# Changes to a nanobody against a bacterial YlxR family protein

Target, a YlxR family protein: MCASRSSSPAGNSRCARRKRLPKPRKRSPRSPIRRCAACRRAAPKSELIRFARDPQTLQVQFDPQQNLPGRGAYLCPNPDCFRLAHKRKSLERTLKVKVDERVIMAAQAELF

Starting nanobody, numbered sequentially along the chain: EVQLVESGGGLVQPGGSLTLSCAASGSTSGIILMAWYRQAPGKKRELVAGIGESGYPIYMDSVKGRFTISRDNAKNSVYLQMNSLRAEDTAVYYCAANRGPRFKNLDYWGQGTLVTVSS

The predicted pose of the binder on its target:
């Protein structure tokens, strides 16, 4: 594994110039709990799909990285919950704005 | 980094039952979703059932009521109980896992176990 490097300094039996690596990212013991907007199941946020309402434009976006600012709404990663949310306007009710159904459909196509 | 090993496949008559097992090893922390897929000869691989870290199950319509997915976190294992088997359930079944809650382009895959449903 050190084939692309020159020699290692003495002291370690392998690539001795290894700098301190970043610590492995420590997972939180658990994600905060959120509820699916469609079926109301409580689950760790990491198991759910986020949609974010932009605080300036009030437009809703699919947020697979869960890092967009603004109010969030969540769905289970379950086609049944996407179908129910579309039928009942569950995201719209939770986010209190109109949601373009293309956003929901594109998210569903990316997930399933 | 993550290895998935399926077992439990075999030959069974229509109406019969089988239990598939999948054992995960390696860097299993951070896996959010585990799932069973299947691929029949000449067909595309399709999702059968999935299960989140919290144990919440998800089933495709073709198997609802007949298959049950479960997860044993102490053993890093996921199971698929298949009841009321039909000829169209004949396929290679794959265990898969992902670090996020999506069922497309999963990160890790097993080698598969064959299930044959035939008289």

All structures and binding outcomes here were predicted rather than measured, and experiments might show otherwise.

## CDR3 and CDR2 at the target's tail and Glu47

Step 1 put isoleucine in place of the binder's Lys104, in CDR3. The lysine had hydrogen-bonded to the backbone of target Ala109, rested against Glu110 and Phe112, and paired its own backbone with Leu111. The change made predicted binding weaker and was dropped. Isoleucine touched target Pro64, Glu110 and Leu111, but both hydrogen bonds vanished, as did the one from binder Phe103 to Leu111. Contacts gained elsewhere apparently could not replace that hold on the tail.

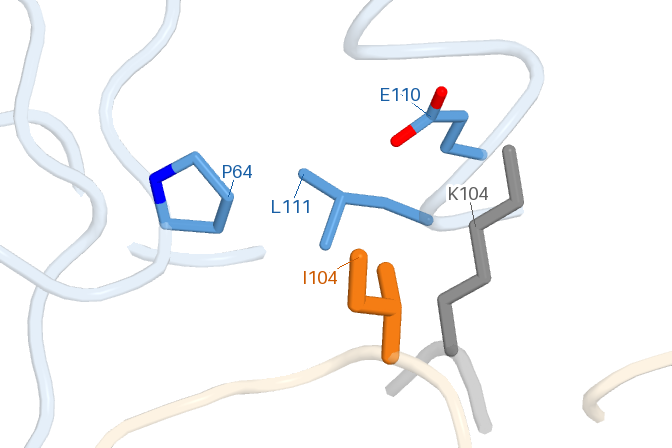
Isoleucine (orange) in place of Lys104 (gray) near target Pro64, Glu110 and Leu111 (blue), with the old binder laid onto the new pose. In every panel, a dashed line is a polar contact in that particular model; the text counts only contacts that most of the models share.

Step 2 tried arginine in place of Glu53, a CDR2 residue whose backbone hydrogen bond to target Glu47 came with two negative charges close together. This was expected to strengthen the complex, and it became the running best. Arginine lost that bond in this model and lay near the similarly charged target Arg30, so the gain probably came from easing repulsion at Glu47.

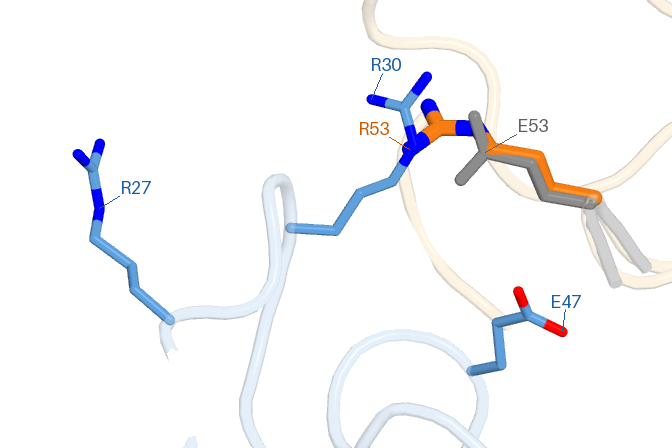
Arginine in place of Glu53, with target Arg27, Arg30 and Glu47.

Step 3 returned to isoleucine in place of Lys104, now with Arg53 present and the lysine still holding target Ala109 through Phe112. In the predictions, it appeared to compromise binding severely, so lysine stayed. The nanobody took a different pose, with isoleucine against the target's Asp100 and Arg102, suggesting that lysine helped fix this design's orientation.

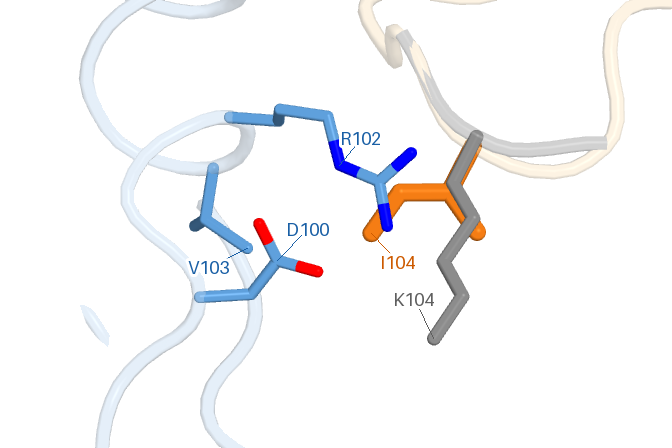
Isoleucine in place of Lys104 near target Asp100, Arg102 and Val103, with the old binder laid onto the new pose.

Step 4 put proline in place of Leu106, a CDR3 residue with no lasting target contact. Proline made modelled binding stronger and joined the running best. It formed no steady contact either, and binder Phe103 stopped touching target Pro77, so the contacts did not explain the gain. Proline restricts the backbone and may have steadied the loop.

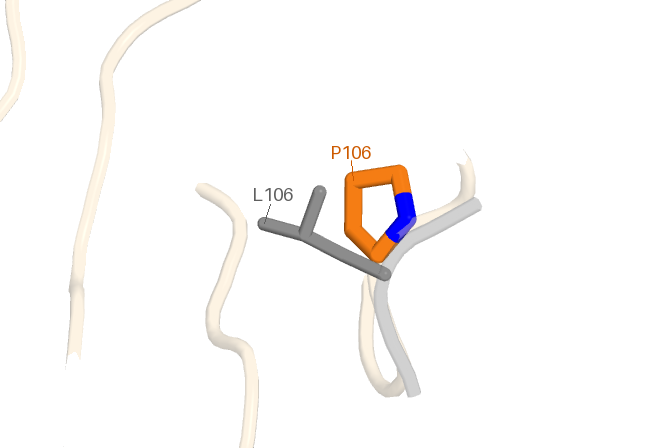
Proline in place of Leu106, with no target residue near enough to draw.

## The loops around target Arg41, Glu47 and Pro77

Step 5 tried serine in place of Tyr56, whose ring reached from CDR2 across target Arg41, Cys76 and Asn78, with a hydrogen bond to Asn78. The change was expected to weaken the complex and was not kept. Serine hydrogen-bonded to Arg41 but lost everything else, probably being too short to span that surface.

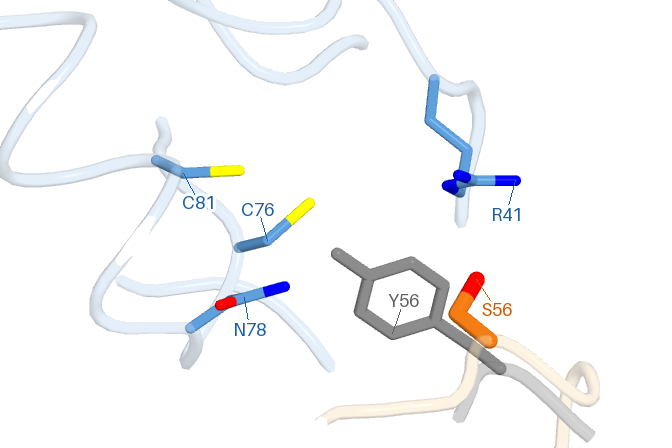
Serine in place of Tyr56, with target Arg41, Cys76, Asn78 and Cys81.

Step 6 put serine in place of Arg99, a CDR3 residue that did not consistently meet the target. By the computation, this appeared to be about neutral, and the running best kept arginine. Serine also stayed out of the interface, so size and charge seemed to matter little here.

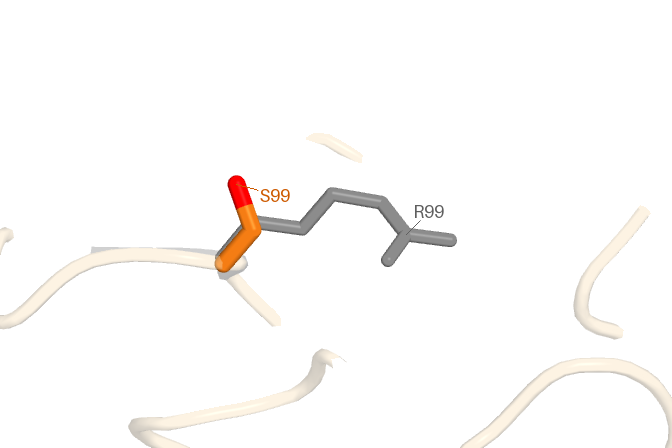
Serine in place of Arg99, with no target residue near enough to draw.

Step 7 tried histidine in place of Ser54, in CDR2, which had hydrogen-bonded to target Glu47 through both backbone and side chain. Histidine made predicted binding weaker and was set aside. It touched target Pro44 and still bonded to Glu47, but the backbone bond was gone. The ring likely prevented the close approach that serine allowed.

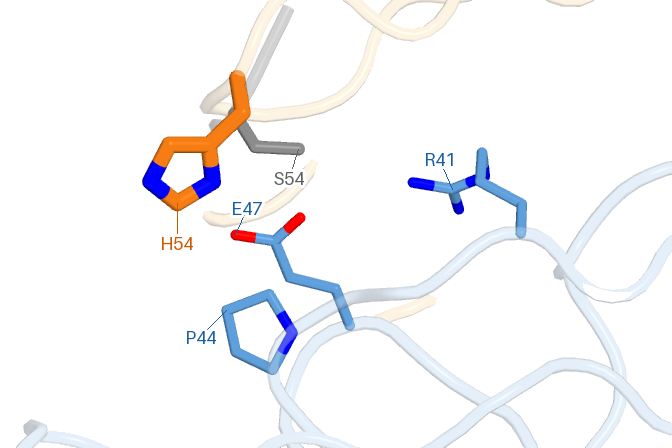
Histidine in place of Ser54, with target Arg41, Pro44 and Glu47.

Step 8 put methionine in place of Pro101, the CDR3 residue nestled among target Glu47, Ile49 and Pro77. A weaker complex was predicted, and proline stayed. Methionine reached Glu47 and Pro77 but missed Ile49, while binder Ile32 lost touch with Glu47. A compact ring seemed to fit this spot better than a flexible chain.

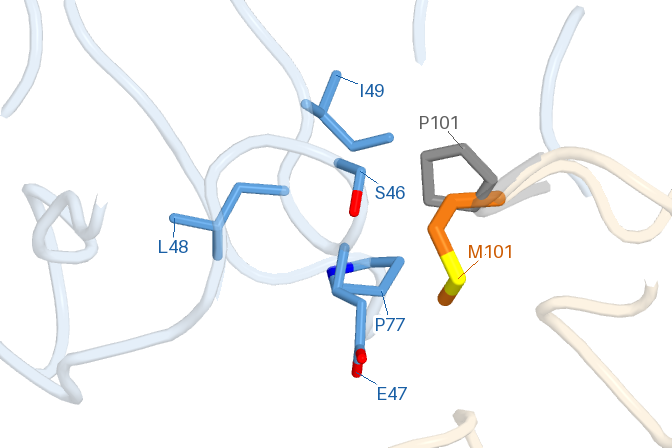
Methionine in place of Pro101, with target Glu47, Ile49 and Pro77.

Step 9 combined serine in place of Gly30, valine in place of Ile58 and isoleucine in place of Lys104. Gly30, in CDR1, had no steady partner; Ile58, in CDR2, lay on target Pro77 and Asn78; Lys104 held the target's tail. In the model, the set appeared to compromise binding, and none of it was kept. Ser30 gained no contact, Val58 lost Pro77, and Ile104 lost Ala109 and Phe112 while retaining the backbone bond to Leu111. The thinner contact may have been responsible, but no single change could be blamed.

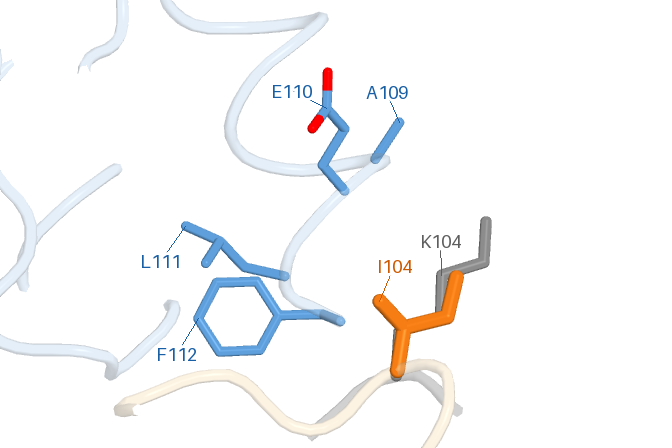
Isoleucine in place of Lys104, with target Ala109 through Phe112.

## The surfaces near target Leu111 and Asn78

Step 10 tried methionine in place of the binder's Arg102, which leaned from CDR3 onto target Leu111. It made computed binding weaker and was dropped. Methionine touched target Phe62, Glu110 and Leu111, and binder Met60 reached Phe112, but binder Pro101 left Pro77. The added packing may have drawn the loop away from a more useful contact.

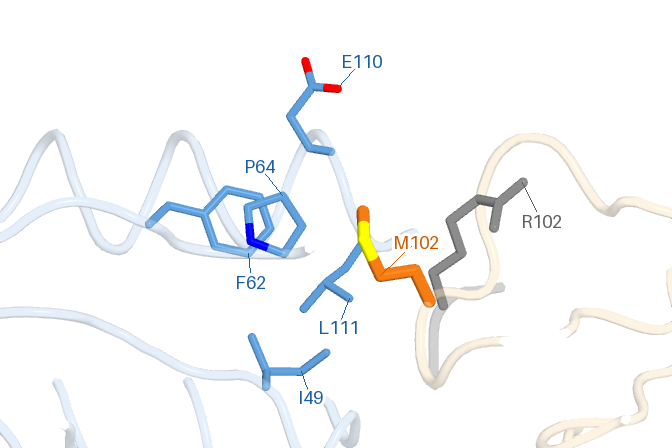
Methionine in place of binder Arg102, with target Phe62, Glu110 and Leu111.

Step 11 brought leucine in place of Ile32, tyrosine in place of Arg53 and tyrosine in place of Arg102. Ile32 had rested on target Glu47, Arg53 had only grazed it, and Arg102 had touched Leu111. Together they were expected to weaken the complex greatly and were discarded. Leu32 kept Glu47, Tyr53 met target Pro29, and Tyr102 contacted Ile49, Pro64 and Leu111, hydrogen-bonding to the Pro64 backbone. Binder Ile58 and Pro101 both lost target Pro77, a plausible cost that could not be assigned to one change.

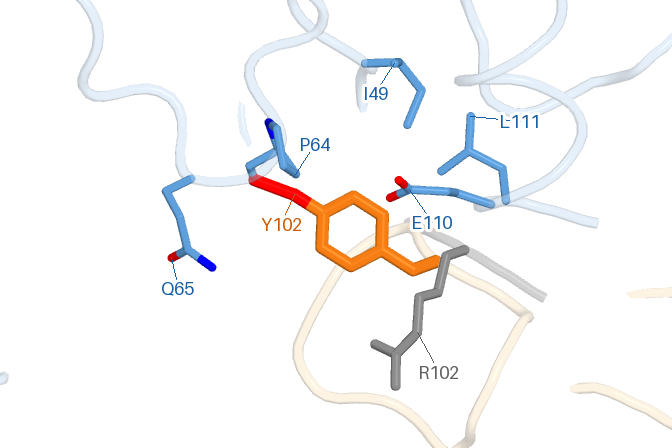
Tyrosine in place of binder Arg102, with target Ile49, Pro64 and Leu111.

Step 12 put methionine in place of Ile58, which covered target Pro77 and Asn78. In the predictions it appeared roughly neutral, so isoleucine remained. Methionine lay on Asn78 and Pro79 instead, while binder Phe103 picked up Pro77, perhaps making the exchange an even one.

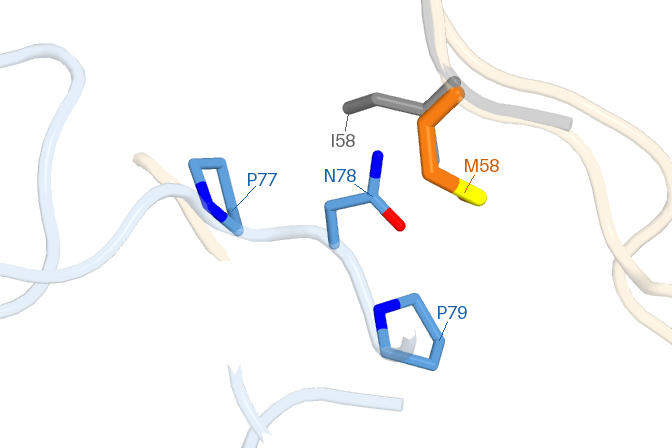
Methionine in place of Ile58, with target Pro77, Asn78 and Pro79.

Step 13 combined aspartate in place of Ser54, valine in place of Ile58 and leucine in place of Phe103. Serine had bonded to target Glu47, isoleucine had covered Pro77 and Asn78, and phenylalanine had touched Phe112 while pairing backbones with Leu111. The combination made predicted binding weaker and was not kept. Leu103 preserved both contacts, Val58 lost Pro77, and binder Arg53 gained a backbone bond to Glu47. Asp54 formed a salt bridge with target Arg41 but traded its hydrogen bonds to Glu47 for contact between like charges. That repulsion and the lost packing could both have contributed.

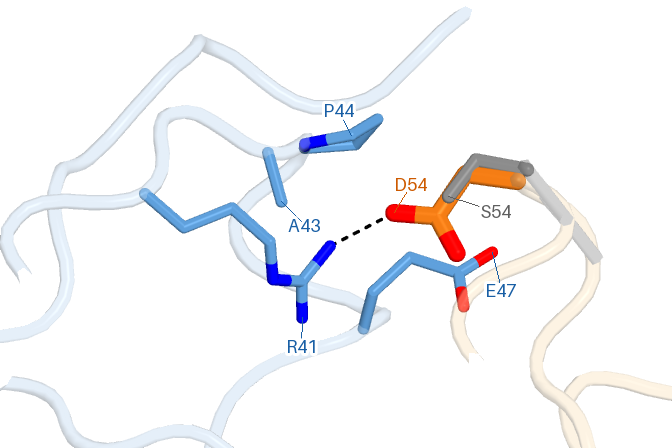
Aspartate in place of Ser54, with target Arg41, Pro44 and Glu47.

## The target's tail and the patch between Glu47 and Pro77

Step 14 tried phenylalanine in place of Lys104, which lay along target Glu110 to Phe112 and hydrogen-bonded to the Ala109 and Leu111 backbones. A far weaker complex was expected, and the running best stood. The nanobody could not be placed reliably, leaving no new contacts to interpret. A rigid ring may have been hard to fit beside the tail.

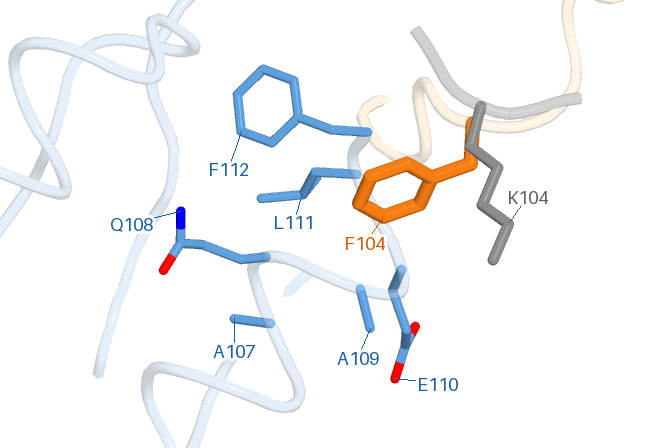
Phenylalanine in place of Lys104, laid onto the earlier design's pose beside target Ala107 through Phe112.

Step 15 combined leucine in place of Gly52, serine in place of Arg99 and isoleucine in place of Lys104. Gly52, in CDR2, had scarcely reached target Glu47, Arg99 had no steady partner, and Lys104 held the tail as before. By the computation, the set appeared to boost binding, and all three entered the running best. Leu52 settled against target Glu47 and Pro77, while Ser99 gained nothing. Ile104 lost Ala109 and Phe112 but kept Glu110, Leu111 and the backbone pairing. Leucine may have filled a gap and steadied the pose enough to tolerate Ile104, but it was never tried alone, so the gain belonged to the combination.

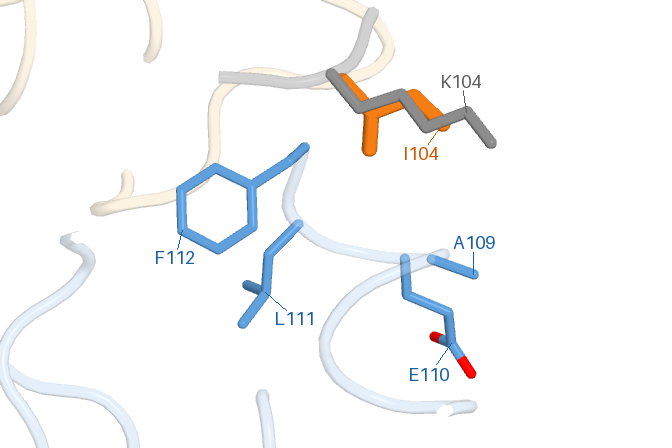
Isoleucine in place of Lys104, with target Ala109, Glu110, Leu111 and Phe112.

Step 16 put lysine in place of Ser54, aspartate in place of Tyr56 and tryptophan in place of Ile58. Between them, the old residues had hydrogen-bonded to target Glu47 and Asn78 and covered Arg41, Cys76 and Pro77. The changes made predicted binding far weaker and were dropped. No dependable pose emerged to explain why, though altering size and charge across so much of CDR2 plausibly spoiled its fit.

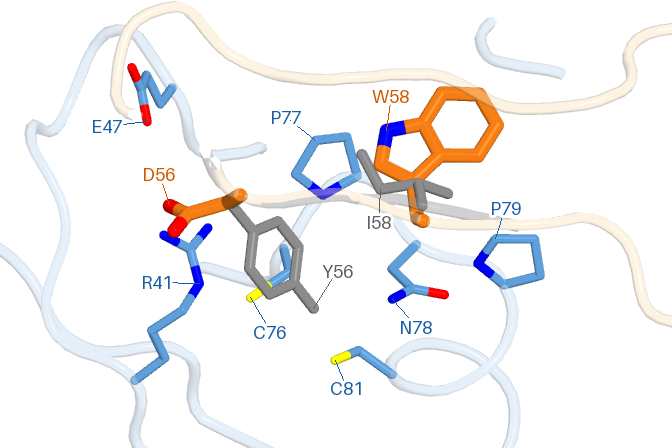
Tryptophan in place of Ile58 and aspartate in place of Tyr56, laid onto the earlier design's pose near target Arg41, Cys76, Pro77 and Asn78.

Step 17 tried asparagine in place of Pro101, still seated among target Glu47, Ile49 and Pro77. It was expected to weaken the complex and was not kept. The pose shifted, taking asparagine to target Ser46 and Gln66 and moving binder Phe103 from Phe112 to Ser46 and Glu47. Both Phe103 and Ile104 lost their backbone bonds to target Leu111. As with methionine, losing proline's compact, rigid shape probably unseated this part of CDR3.

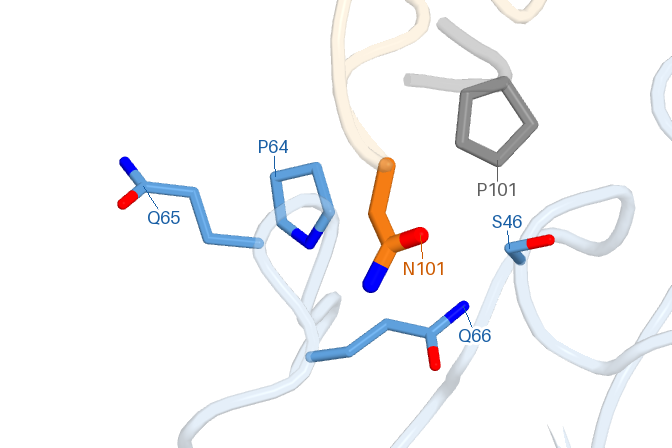
Asparagine in place of Pro101 near target Ser46 and Gln66, with the old binder laid onto the new pose.

## The whole interface

The best design came from step 15 and carried Leu52, Arg53, Ser99, Ile104 and Pro106. It was predicted to bind far better than the start, with a confidently modelled interface.

Its sequence: EVQLVESGGGLVQPGGSLTLSCAASGSTSGIILMAWYRQAPGKKRELVAGILRSGYPIYMDSVKGRFTISRDNAKNSVYLQMNSLRAEDTAVYYCAANSGPRFINPDYWGQGTLVTVSS

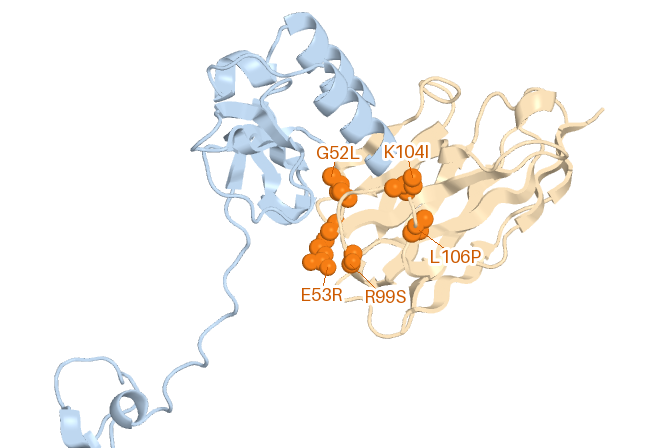
The final complex, with the target pale blue, the binder pale orange and side chains that differ from the start as orange spheres.

The predictions favored a binder that engaged target Glu47, the loop around Pro77 and the C-terminal tail together. In CDR2, that meant arginine over glutamate at 53, a small hydrogen-bonding serine at 54 and a broad tyrosine at 56. Isoleucine or methionine served at 58, and leucine at 52 added packing as part of a favored combination. In the framework, binder Asp61 and Lys64 formed salt bridges with target Arg83 and Asp80, respectively.

In CDR3, the predictions favored proline at 101 and 106, arginine at 102, and backbone pairing of 103 and 104 with target Leu111. Position 104 depended on context: designs with isoleucine fared worse except when Leu52 and Ser99 came with it.

The models argued against acidic side chains beside target Glu47, bulk at binder position 54, a small residue at 56 and phenylalanine at 104. They also disfavored designs that gained new contacts while loosening their hold on target Pro77 or the Leu111 backbone.